# Exploring a minibinder interface on a flavin reductase-like protein

The target was a flavin reductase-like domain-containing protein from Actinomycetes, possibly one domain of a longer chain.

Target sequence: MLGHFITGVTIVTAIHADEPVGFTCQSFGALSMDPPLVLLCPSKASASWPKAAASGRFGVNVLANNQIELCRRFAVSGGDKFADVTWTAAKLSGAPKLAGTVSWLECEIVTVHEAGDHWIVVARVLDLATVTDQQPLTFFRGTLAGFSSHEPPESPRVLATPASSNSNG

Starting binder, 75 residues: GLTPPEKLQELMREAEERVDERPELKDPDDRAKAFVETLAELVREELAKLPKDSPEHAFFKAILGVVEEIAAEMQ

Structure prediction before any mutation:
């Protein structure tokens, strides 16, 4: 829920030209509850961001700590990223809602700013759902880590809670 | 080293932790305002460490502008 700040690793998804598109976005954070706003910093090198942004609306899938493989799958160019991935279409937009994530957000672009080799995107949250009780996947000190309320990370490493992964690797 | 977006993610998590350490903040709107204000402070601290002609400084200066604009709208 937005009452708990959502920061972490996400996969941005959308439908573009009747095809699913998606890419990993490591810089995501909720900024405001009223109005409900989020911040994303997609790379300008992303071939997927312009497609995801074309309608002005996109989905955000906040990854669970057991979804490192899914994160890696959507972080690279090429191939059919969705071929072995379980998802359902969002009712109005058709954007892929990925299975097993922490939460789903449907977003509408408010502003886009240039910042060197990245965009800074502010988006309004049109819809939000808690999908699972899993801990979020976080990026910390150059590594991906599973966030845990029991032991915060102190150094670059991957931290995972005890949950099996169904992500495509 | 960290890329600017990776560093930003660290600052956002720090801001979240600082807000979580304030038990008087229970209302979600108050918590969001505190988060955005704290993030602005952390970004200003980061900017102070960076050479003004660096790409990193340009990135965080743009982030600060966005965060401050949102903070002002939450007034």
């Amino acid at each position: 829920m937005l009452g708990h700040f959502i920061t972490g690793v996400t996969i941005v998804t959308a439908i573009h030209a009747d095809e699913p598109v998606g890419f990993t976005c490591q810089s995501f954070g909720a900024l405001s509850m009223d109005p409900p706003l989020v911040l994303l910093c997609p790379s300008k090198a992303s071939a997927s961001w312009p497609k995801a942004a074309a309608s002005g609306r996109f989905g955000v899938n906040v990854l669970a700590n057991n979804q490192i493989e899914l994160c890696r799958r959507f972080a690279v160019s090429g191939g059919d990223k969705f071929a072995d991935v379980t998802w359902t279409a969002a009712k109005l937009s058709g954007a892929p809602k990925l299975a097993g994530t922490v939460s789903w957000l449907e977003c509408e672009i408010v502003t886009v700013h240039e910042a060197g080799d990245h965009w800074i995107v502010v988006a309004r949250v049109l819809d939000l759902a808690t999908v699972t009780d899993q801990q979020p996947l976080t990026f910390f000190r150059g590594t991906l880590a599973g966030f845990s309320s029991h032991e915060p990370p102190e150094s670059p490493r991957v931290l995972a809670t005890p949950a099996s992964s169904n992500s495509n690797g | 080293g960290l890329t600017p977006p990776e560093k930003l993610q660290e600052l956002m998590r720090e801001a979240e932790e600082r807000v979580d350490e304030r038990p008087e903040l229970k209302d979600p709107d108050d918590r969001a305002k505190a988060f955005v204000e704290t993030l602005a402070e952390l970004v200003r601290e980061e900017l102070a460490k960076l050479p003004k002609d660096s790409p990193e400084h340009a990135f965080f200066k743009a982030i600060l502008g966005v965060v401050e604009e949102i903070a002002a709208e939450m007034q």

The site comprised target strand residues within F28–S32, L37–L39 and H113–V122, bordered by loops carrying F5, T7, M33, C41 and F139. The binder met it with three helices. All structures and binding effects described here were computed, not measured.

Each mutant was built from, and compared with, the best design so far, called the incumbent.

## 1. V19F and D29F

With V19F and D29F in place, predicted binding fell. Binder V19, in helix 1, had rested on target F5, while D29, in helix 2, lay near the like-charged target D34. Removing that repulsion might have helped, but both replacements added bulk. The mutant could not be placed reliably, so the cause remained open.

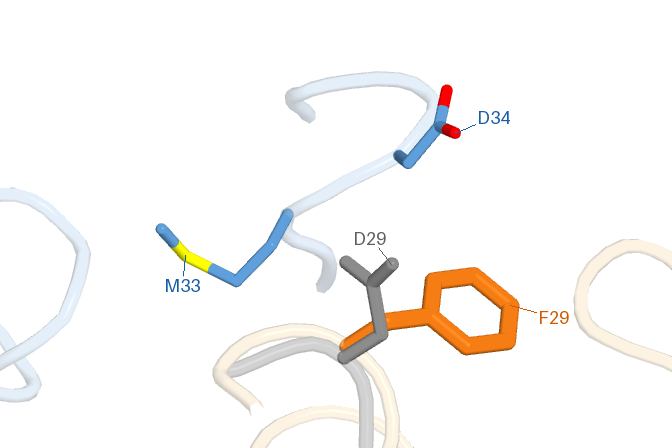
D29F near target M33 and D34, overlaid on the earlier design's pose, with the old side chain gray, the new one orange and target residues blue. Dashes in these pictures mark polar contacts in a single prediction; the text follows the consensus of the predictions, so the two can differ.

## 2. E10Q, R31M and F35Y

In silico, the affinity of the E10Q, R31M and F35Y mutant was on par with the incumbent's. Binder R31 and F35, in helix 2, had both lain against target F5. M31 found no steady partner, whereas Y35, with its added hydroxyl, hydrogen-bonded to the target's A30 backbone and packed against its L31. Position 10 remained peripheral. Binder E16, A32 and M74 also lost contacts, so gains and losses may have cancelled. The starting design stayed.

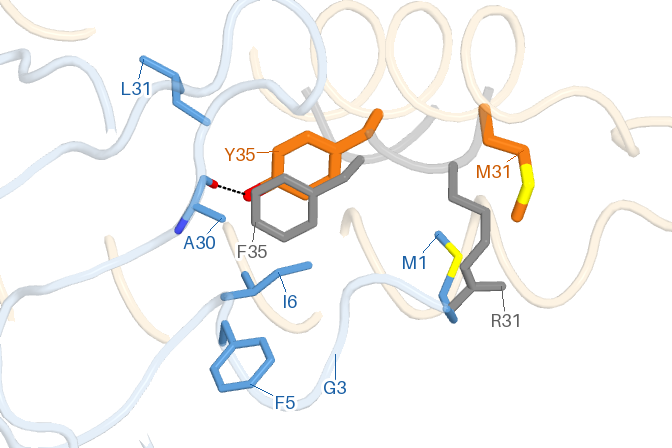
F35Y and R31M with target F5, A30 and L31.

## 3. L8I and R31H

The model indicated that L8I and R31H weakened the interface. Binder L8, in helix 1, had only grazed target L39 and C41, and R31 had leaned on target F5. Isoleucine's branching suits helices less well, and histidine lacks arginine's reach, but without a dependable structure neither could be blamed.

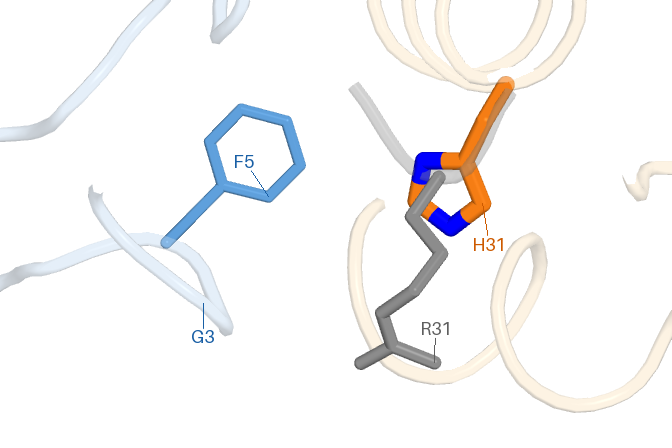
R31H beside target G3 and F5.

## 4. E6A and E10P

The E6A and E10P mutant's predicted affinity was maintained. In binder helix 1, A6 packed against target F139 as E6 had, suggesting that this contact needed no carboxylate. P10 gave up only faint contacts with target F140 and R141, and binder E16 slipped off target F5. With no clear gain, the incumbent was kept.

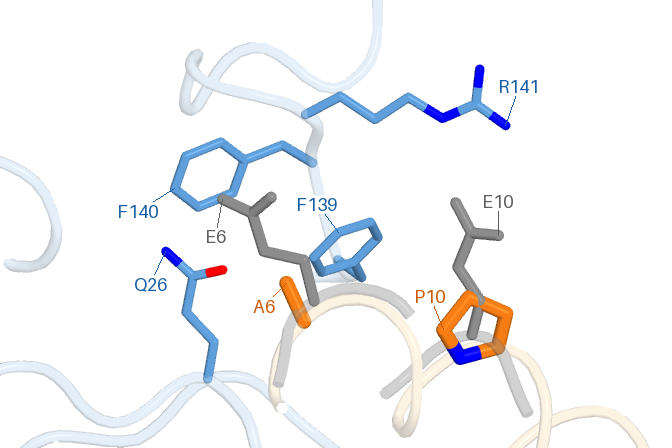
E6A and E10P near target F139, F140 and R141.

## 5. E6D and I63R

With E6D and I63R, computed binding dropped. Binder E6 had touched target F139, and I63, in helix 3, had packed against target I120. No trustworthy complex emerged. Putting a charge against that nonpolar strand residue was plausibly costly, although aspartate, a poorer helix former than glutamate, may have contributed.

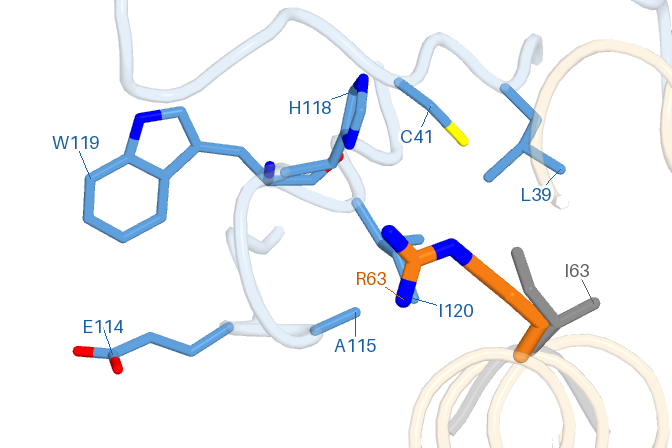
I63R near target L39, C41 and I120, overlaid on the earlier design's pose.

## 6. E16N and V66Q

The modelled affinity of the E16N and V66Q mutant declined relative to the incumbent's. Binder E16, in helix 1, had reached target F5, and V66, in helix 3, had sat against target H113. One change shortened a side chain; the other made a compact nonpolar one longer and polar. The predicted pose was too uncertain to tell which mattered.

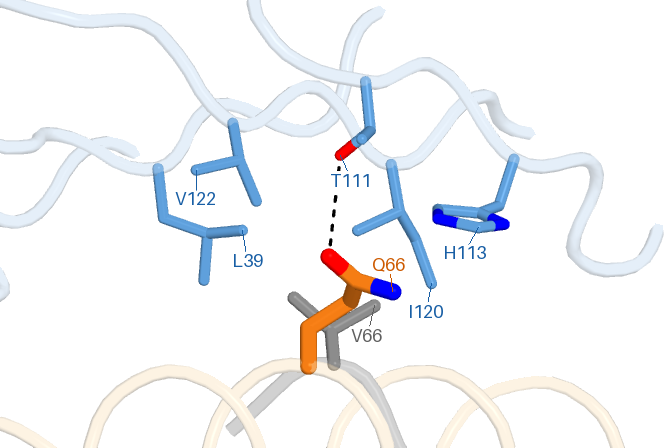
V66Q among target L39, H113, I120 and V122.

## 7. L2S and P5Q

According to the model, L2S and P5Q loosened the interface. Binder L2, in the N-terminal loop, had lain along target R141, and P5, early in helix 1, against target H118. Both changes exchanged nonpolar surface for polar groups, perhaps sacrificing packing, though no reliable arrangement was available to confirm it.

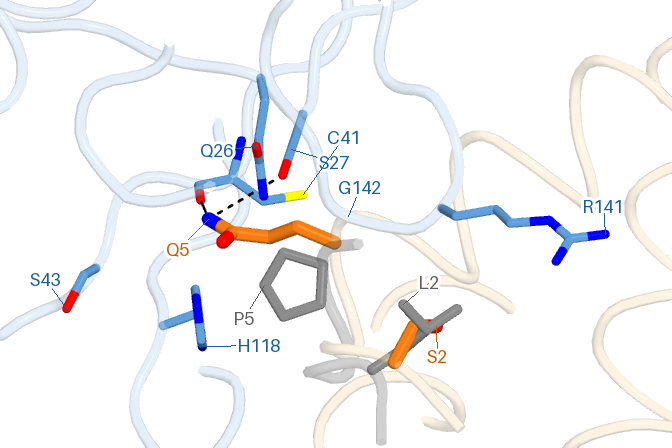
P5Q and L2S with target Q26, H118 and R141.

## 8. K26R and F35Q

The K26R and F35Q mutant's predicted affinity decreased. Binder K26, in a loop, had no lasting target contact, and arginine preserved its charge. Suspicion therefore fell on glutamine as a replacement for F35 against target F5, but the changes were not separated and the mutant's placement was unresolved.

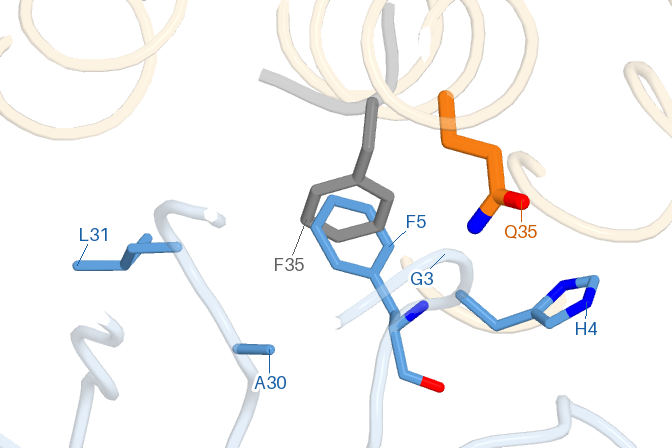
F35Q near target F5, A30 and L31.

## 9. P28A and F59Y

Once P28A and F59Y were introduced, predicted binding fell. Binder P28, in helix 2, had just brushed target M33, while F59, in helix 3, packed against target C41 and A115. A hydroxyl might have fitted poorly on that largely nonpolar patch, or losing proline might have relaxed the backbone. The model settled on no convincing complex.

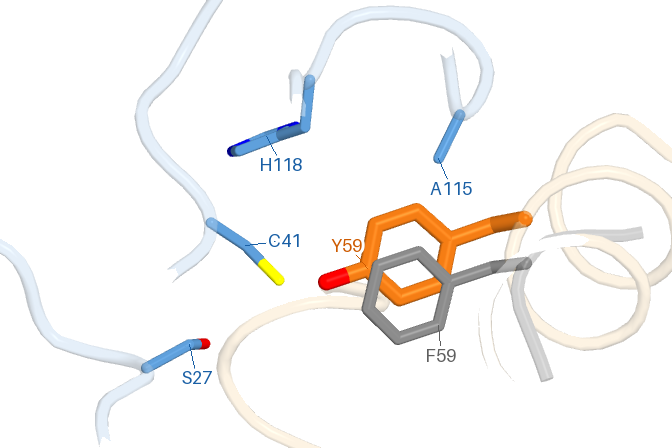
F59Y beside target C41, A115 and H118.

## 10. R13N and I70L

In silico, the R13N and I70L mutant bound less well than the incumbent. Binder R13, in helix 1, had skimmed target T7 and T138–F140. Binder I70, in helix 3, had nestled among target L31, L37 and V122. Leucine is similarly hydrophobic but branches differently, so shape may have mattered. The uncertain pose left asparagine equally open to suspicion.

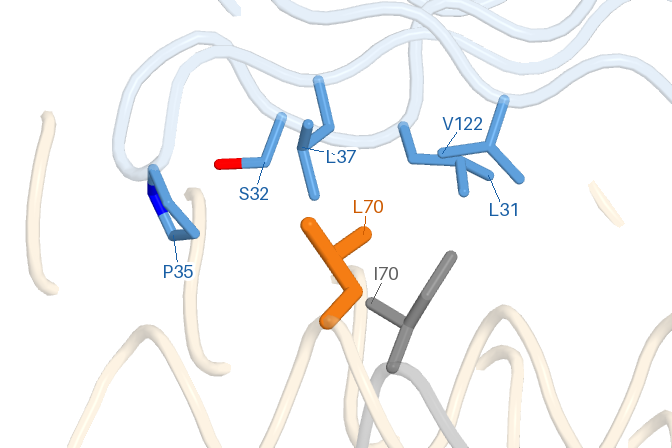
I70L among target L31, L37 and V122.

## 11. E6N and V66Y

The model suggested that E6N and V66Y weakened the interface. These changes altered the binder's contacts with target F139 and H113, respectively, and yielded no credible binding geometry. Both tyrosine and glutamine at binder position 66 had now accompanied losses, consistent with limited room there, though neither was tested alone.

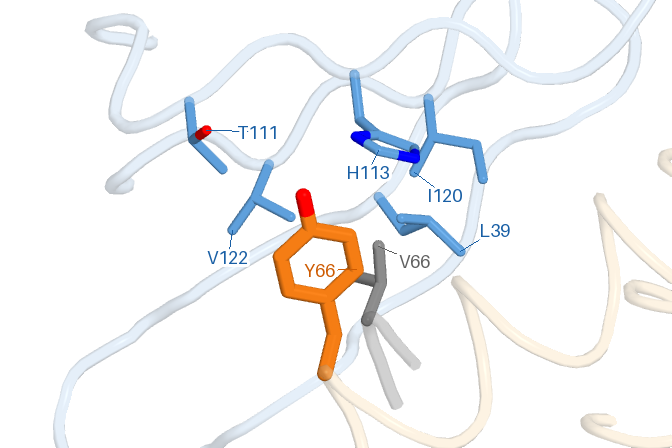
V66Y with target L39, H113 and I120.

## 12. P5Y, Q9R and F35H

The computed affinity of the P5Y, Q9R and F35H mutant decreased. Binder P5 and F35 had packed against target H118 and F5, respectively, and Q9, in helix 1, had hydrogen-bonded to the target's F28 backbone. Arginine is longer than glutamine and its side chain cannot accept hydrogen bonds, so it may have disturbed that pairing. No well-defined complex was obtained to test the idea.

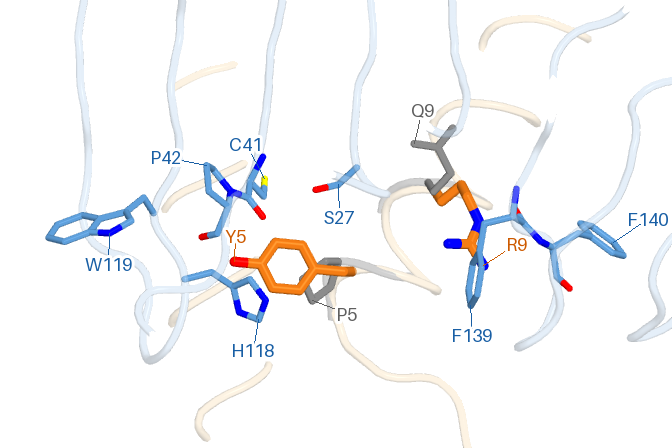
Q9R and P5Y near target S27, H118 and F139, overlaid on the earlier design's pose.

## 13. R31F and F59W

With R31F and F59W in place, modelled binding declined. Phenylalanine put a rigid ring where flexible binder R31 had met target F5, and tryptophan enlarged the ring facing target C41 and A115. Crowding was conceivable at either spot, but the mutant's position was too doubtful to show it.

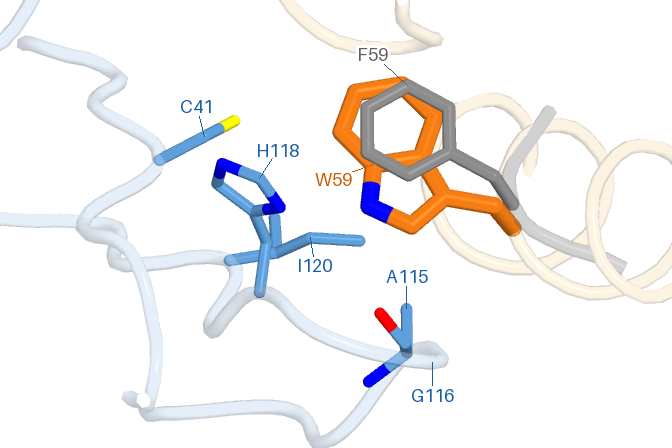
F59W near target C41, A115 and H118.

## 14. F59L and I63F

The F59L and I63F mutant's predicted affinity fell below the incumbent's. The changes moved the aromatic ring one turn along binder helix 3, from the position facing target C41 and A115 to that facing target I120. No reliable pose resulted. Since both residues stayed hydrophobic, this surface probably demanded a particular shape as well.

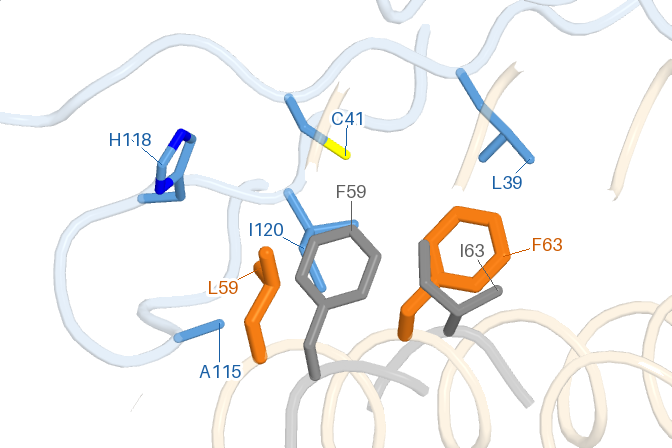
I63F and F59L with target C41, A115 and I120.

## 15. R13E and A32M

The model indicated that R13E and A32M greatly strengthened the interface. Where binder R13 had made only glancing contacts, E13 packed against target T138, F140 and R141 and hydrogen-bonded to the F140 and R141 backbone. Reversing the charge may also have suited the nearby arginine. In helix 2, M32 kept alanine's contacts with target S32 and M33 and extended to target A30 and L31, probably filling unused space.

Elsewhere, binder Q9 gained packing on target Q26, and binder F59 on target H118. Binder E16 shifted from target F5 to I6, binder L2 left target R141, and binder D29 was no longer close to target D34. Neither change could be credited alone, and the pair entered the new incumbent.

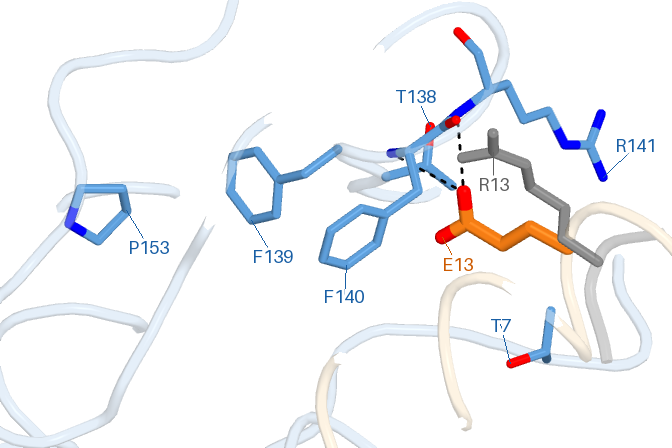
R13E beside target T138, F140 and R141.

## 16. F35K and V36N

The F35K and V36N mutant's predicted affinity increased. In the incumbent, binder F35 packed against target I6, and V36 against target L31. K35 instead lay along target F5 and hydrogen-bonded to the target's A30 backbone, while N36 hydrogen-bonded to its L31 backbone. These polar side chains apparently satisfied exposed backbone groups on the strand. Lysine's long stem and terminal donor may have offered a combination that glutamine and histidine lacked.

Binder E16 and V19 regained target F5, with E16 leaving target I6, and binder A62 met target A115. Binder M12 lost target T7 and L39. Both changes were carried forward.

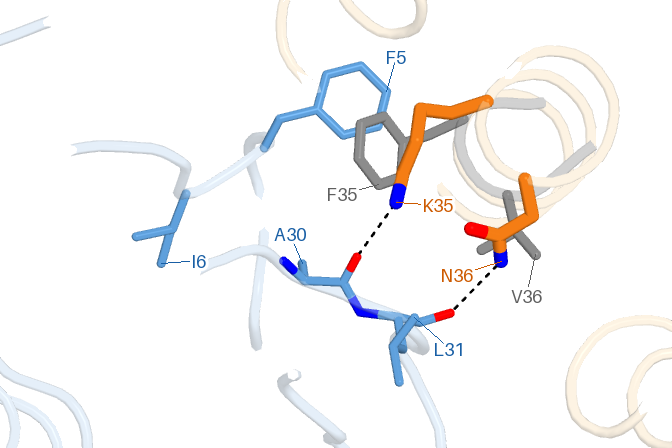
F35K and V36N with target F5, A30 and L31.

## 17. E10Q, E13M and P55N

With E10Q, E13M and P55N, predicted binding rose. By now binder E13 only grazed the target, and M13 packed properly against target T7 and T138, whose methyl groups could suit methionine. In helix 3, N55 settled against the target's G116–D117 loop, which proline had scarcely reached. Binder Q9 gained a hydrogen bond to the target's Q26 backbone. Q10 lost glutamate's packing on target F140, making it a less likely source of the gain. This mutant became the incumbent.

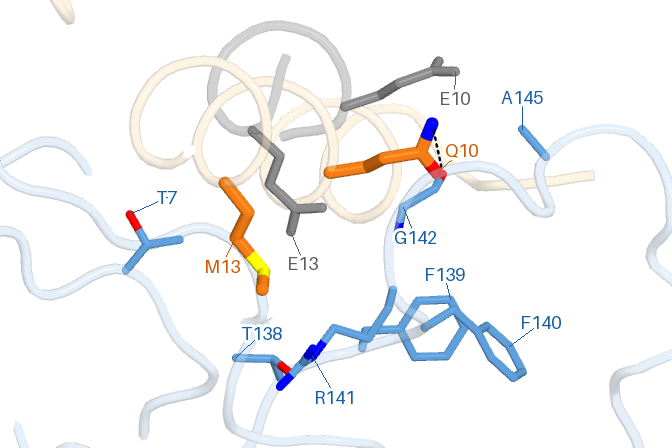
E13M and E10Q near target T7, T138 and F140.

## 18. P28R and N55D

In silico, the P28R and N55D mutant's affinity declined relative to the incumbent's. Binder R28 reached target G3, whereas proline had brushed target M33. D55 kept asparagine's packing against target G116 and D117 but brought a negative charge close to D117. Repulsion was a likely explanation, although losing proline may also have cost something. Both changes were discarded.

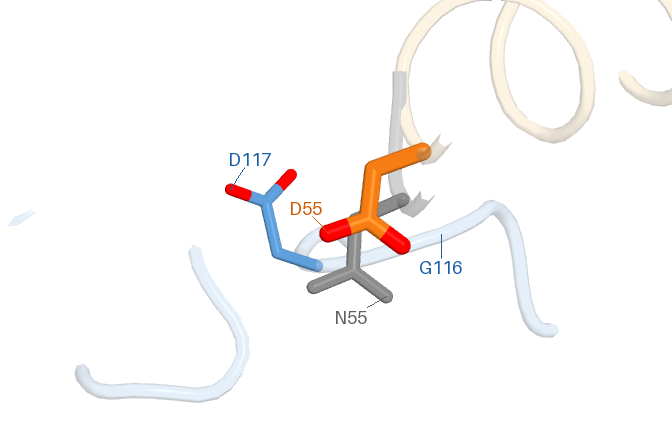
N55D beside target G116 and D117.

## The resulting design

The best design overall was mutant 17, carrying E10Q, R13M, A32M, F35K, V36N and P55N relative to the start. Its interface was modelled with confidence, and its predicted binding was far better than the starting design's.

Final sequence: GLTPPEKLQQLMMEAEERVDERPELKDPDDRMKAKNETLAELVREELAKLPKDSNEHAFFKAILGVVEEIAAEMQ

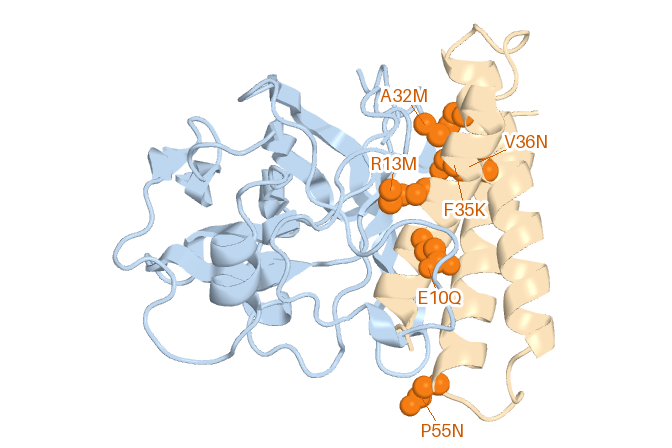
The whole final complex, with the target pale blue, the binder pale orange and side chains that differ from the start as orange spheres.

## What this target wants

The predictions favor a binder that combines fitted nonpolar packing with hydrogen bonds to the target backbone. In helix 2, they favor methionine at 32 across target A30–M33, with lysine at 35 and asparagine at 36 bonding to the strand. Binder E16, V19, R31, M32 and K35 together surround target F5. In helix 1, they favor P5 against target H118, glutamine at 9 for backbone bonds to target Q26 and F139, and methionines at 12 and 13 near target T7.

In helix 3, the predictions favor neutral asparagine at 55 and the original nonpolar set: F59 against target C41 and H118, I63 against target L39 and I120, V66 against target H113, and I70 against target L31. They argue against resizing or reshaping that set, placing charge at 63, putting rings at 31, or bringing an acid near target D117. Because every mutant combined changes, these preferences remain inferences about individual positions.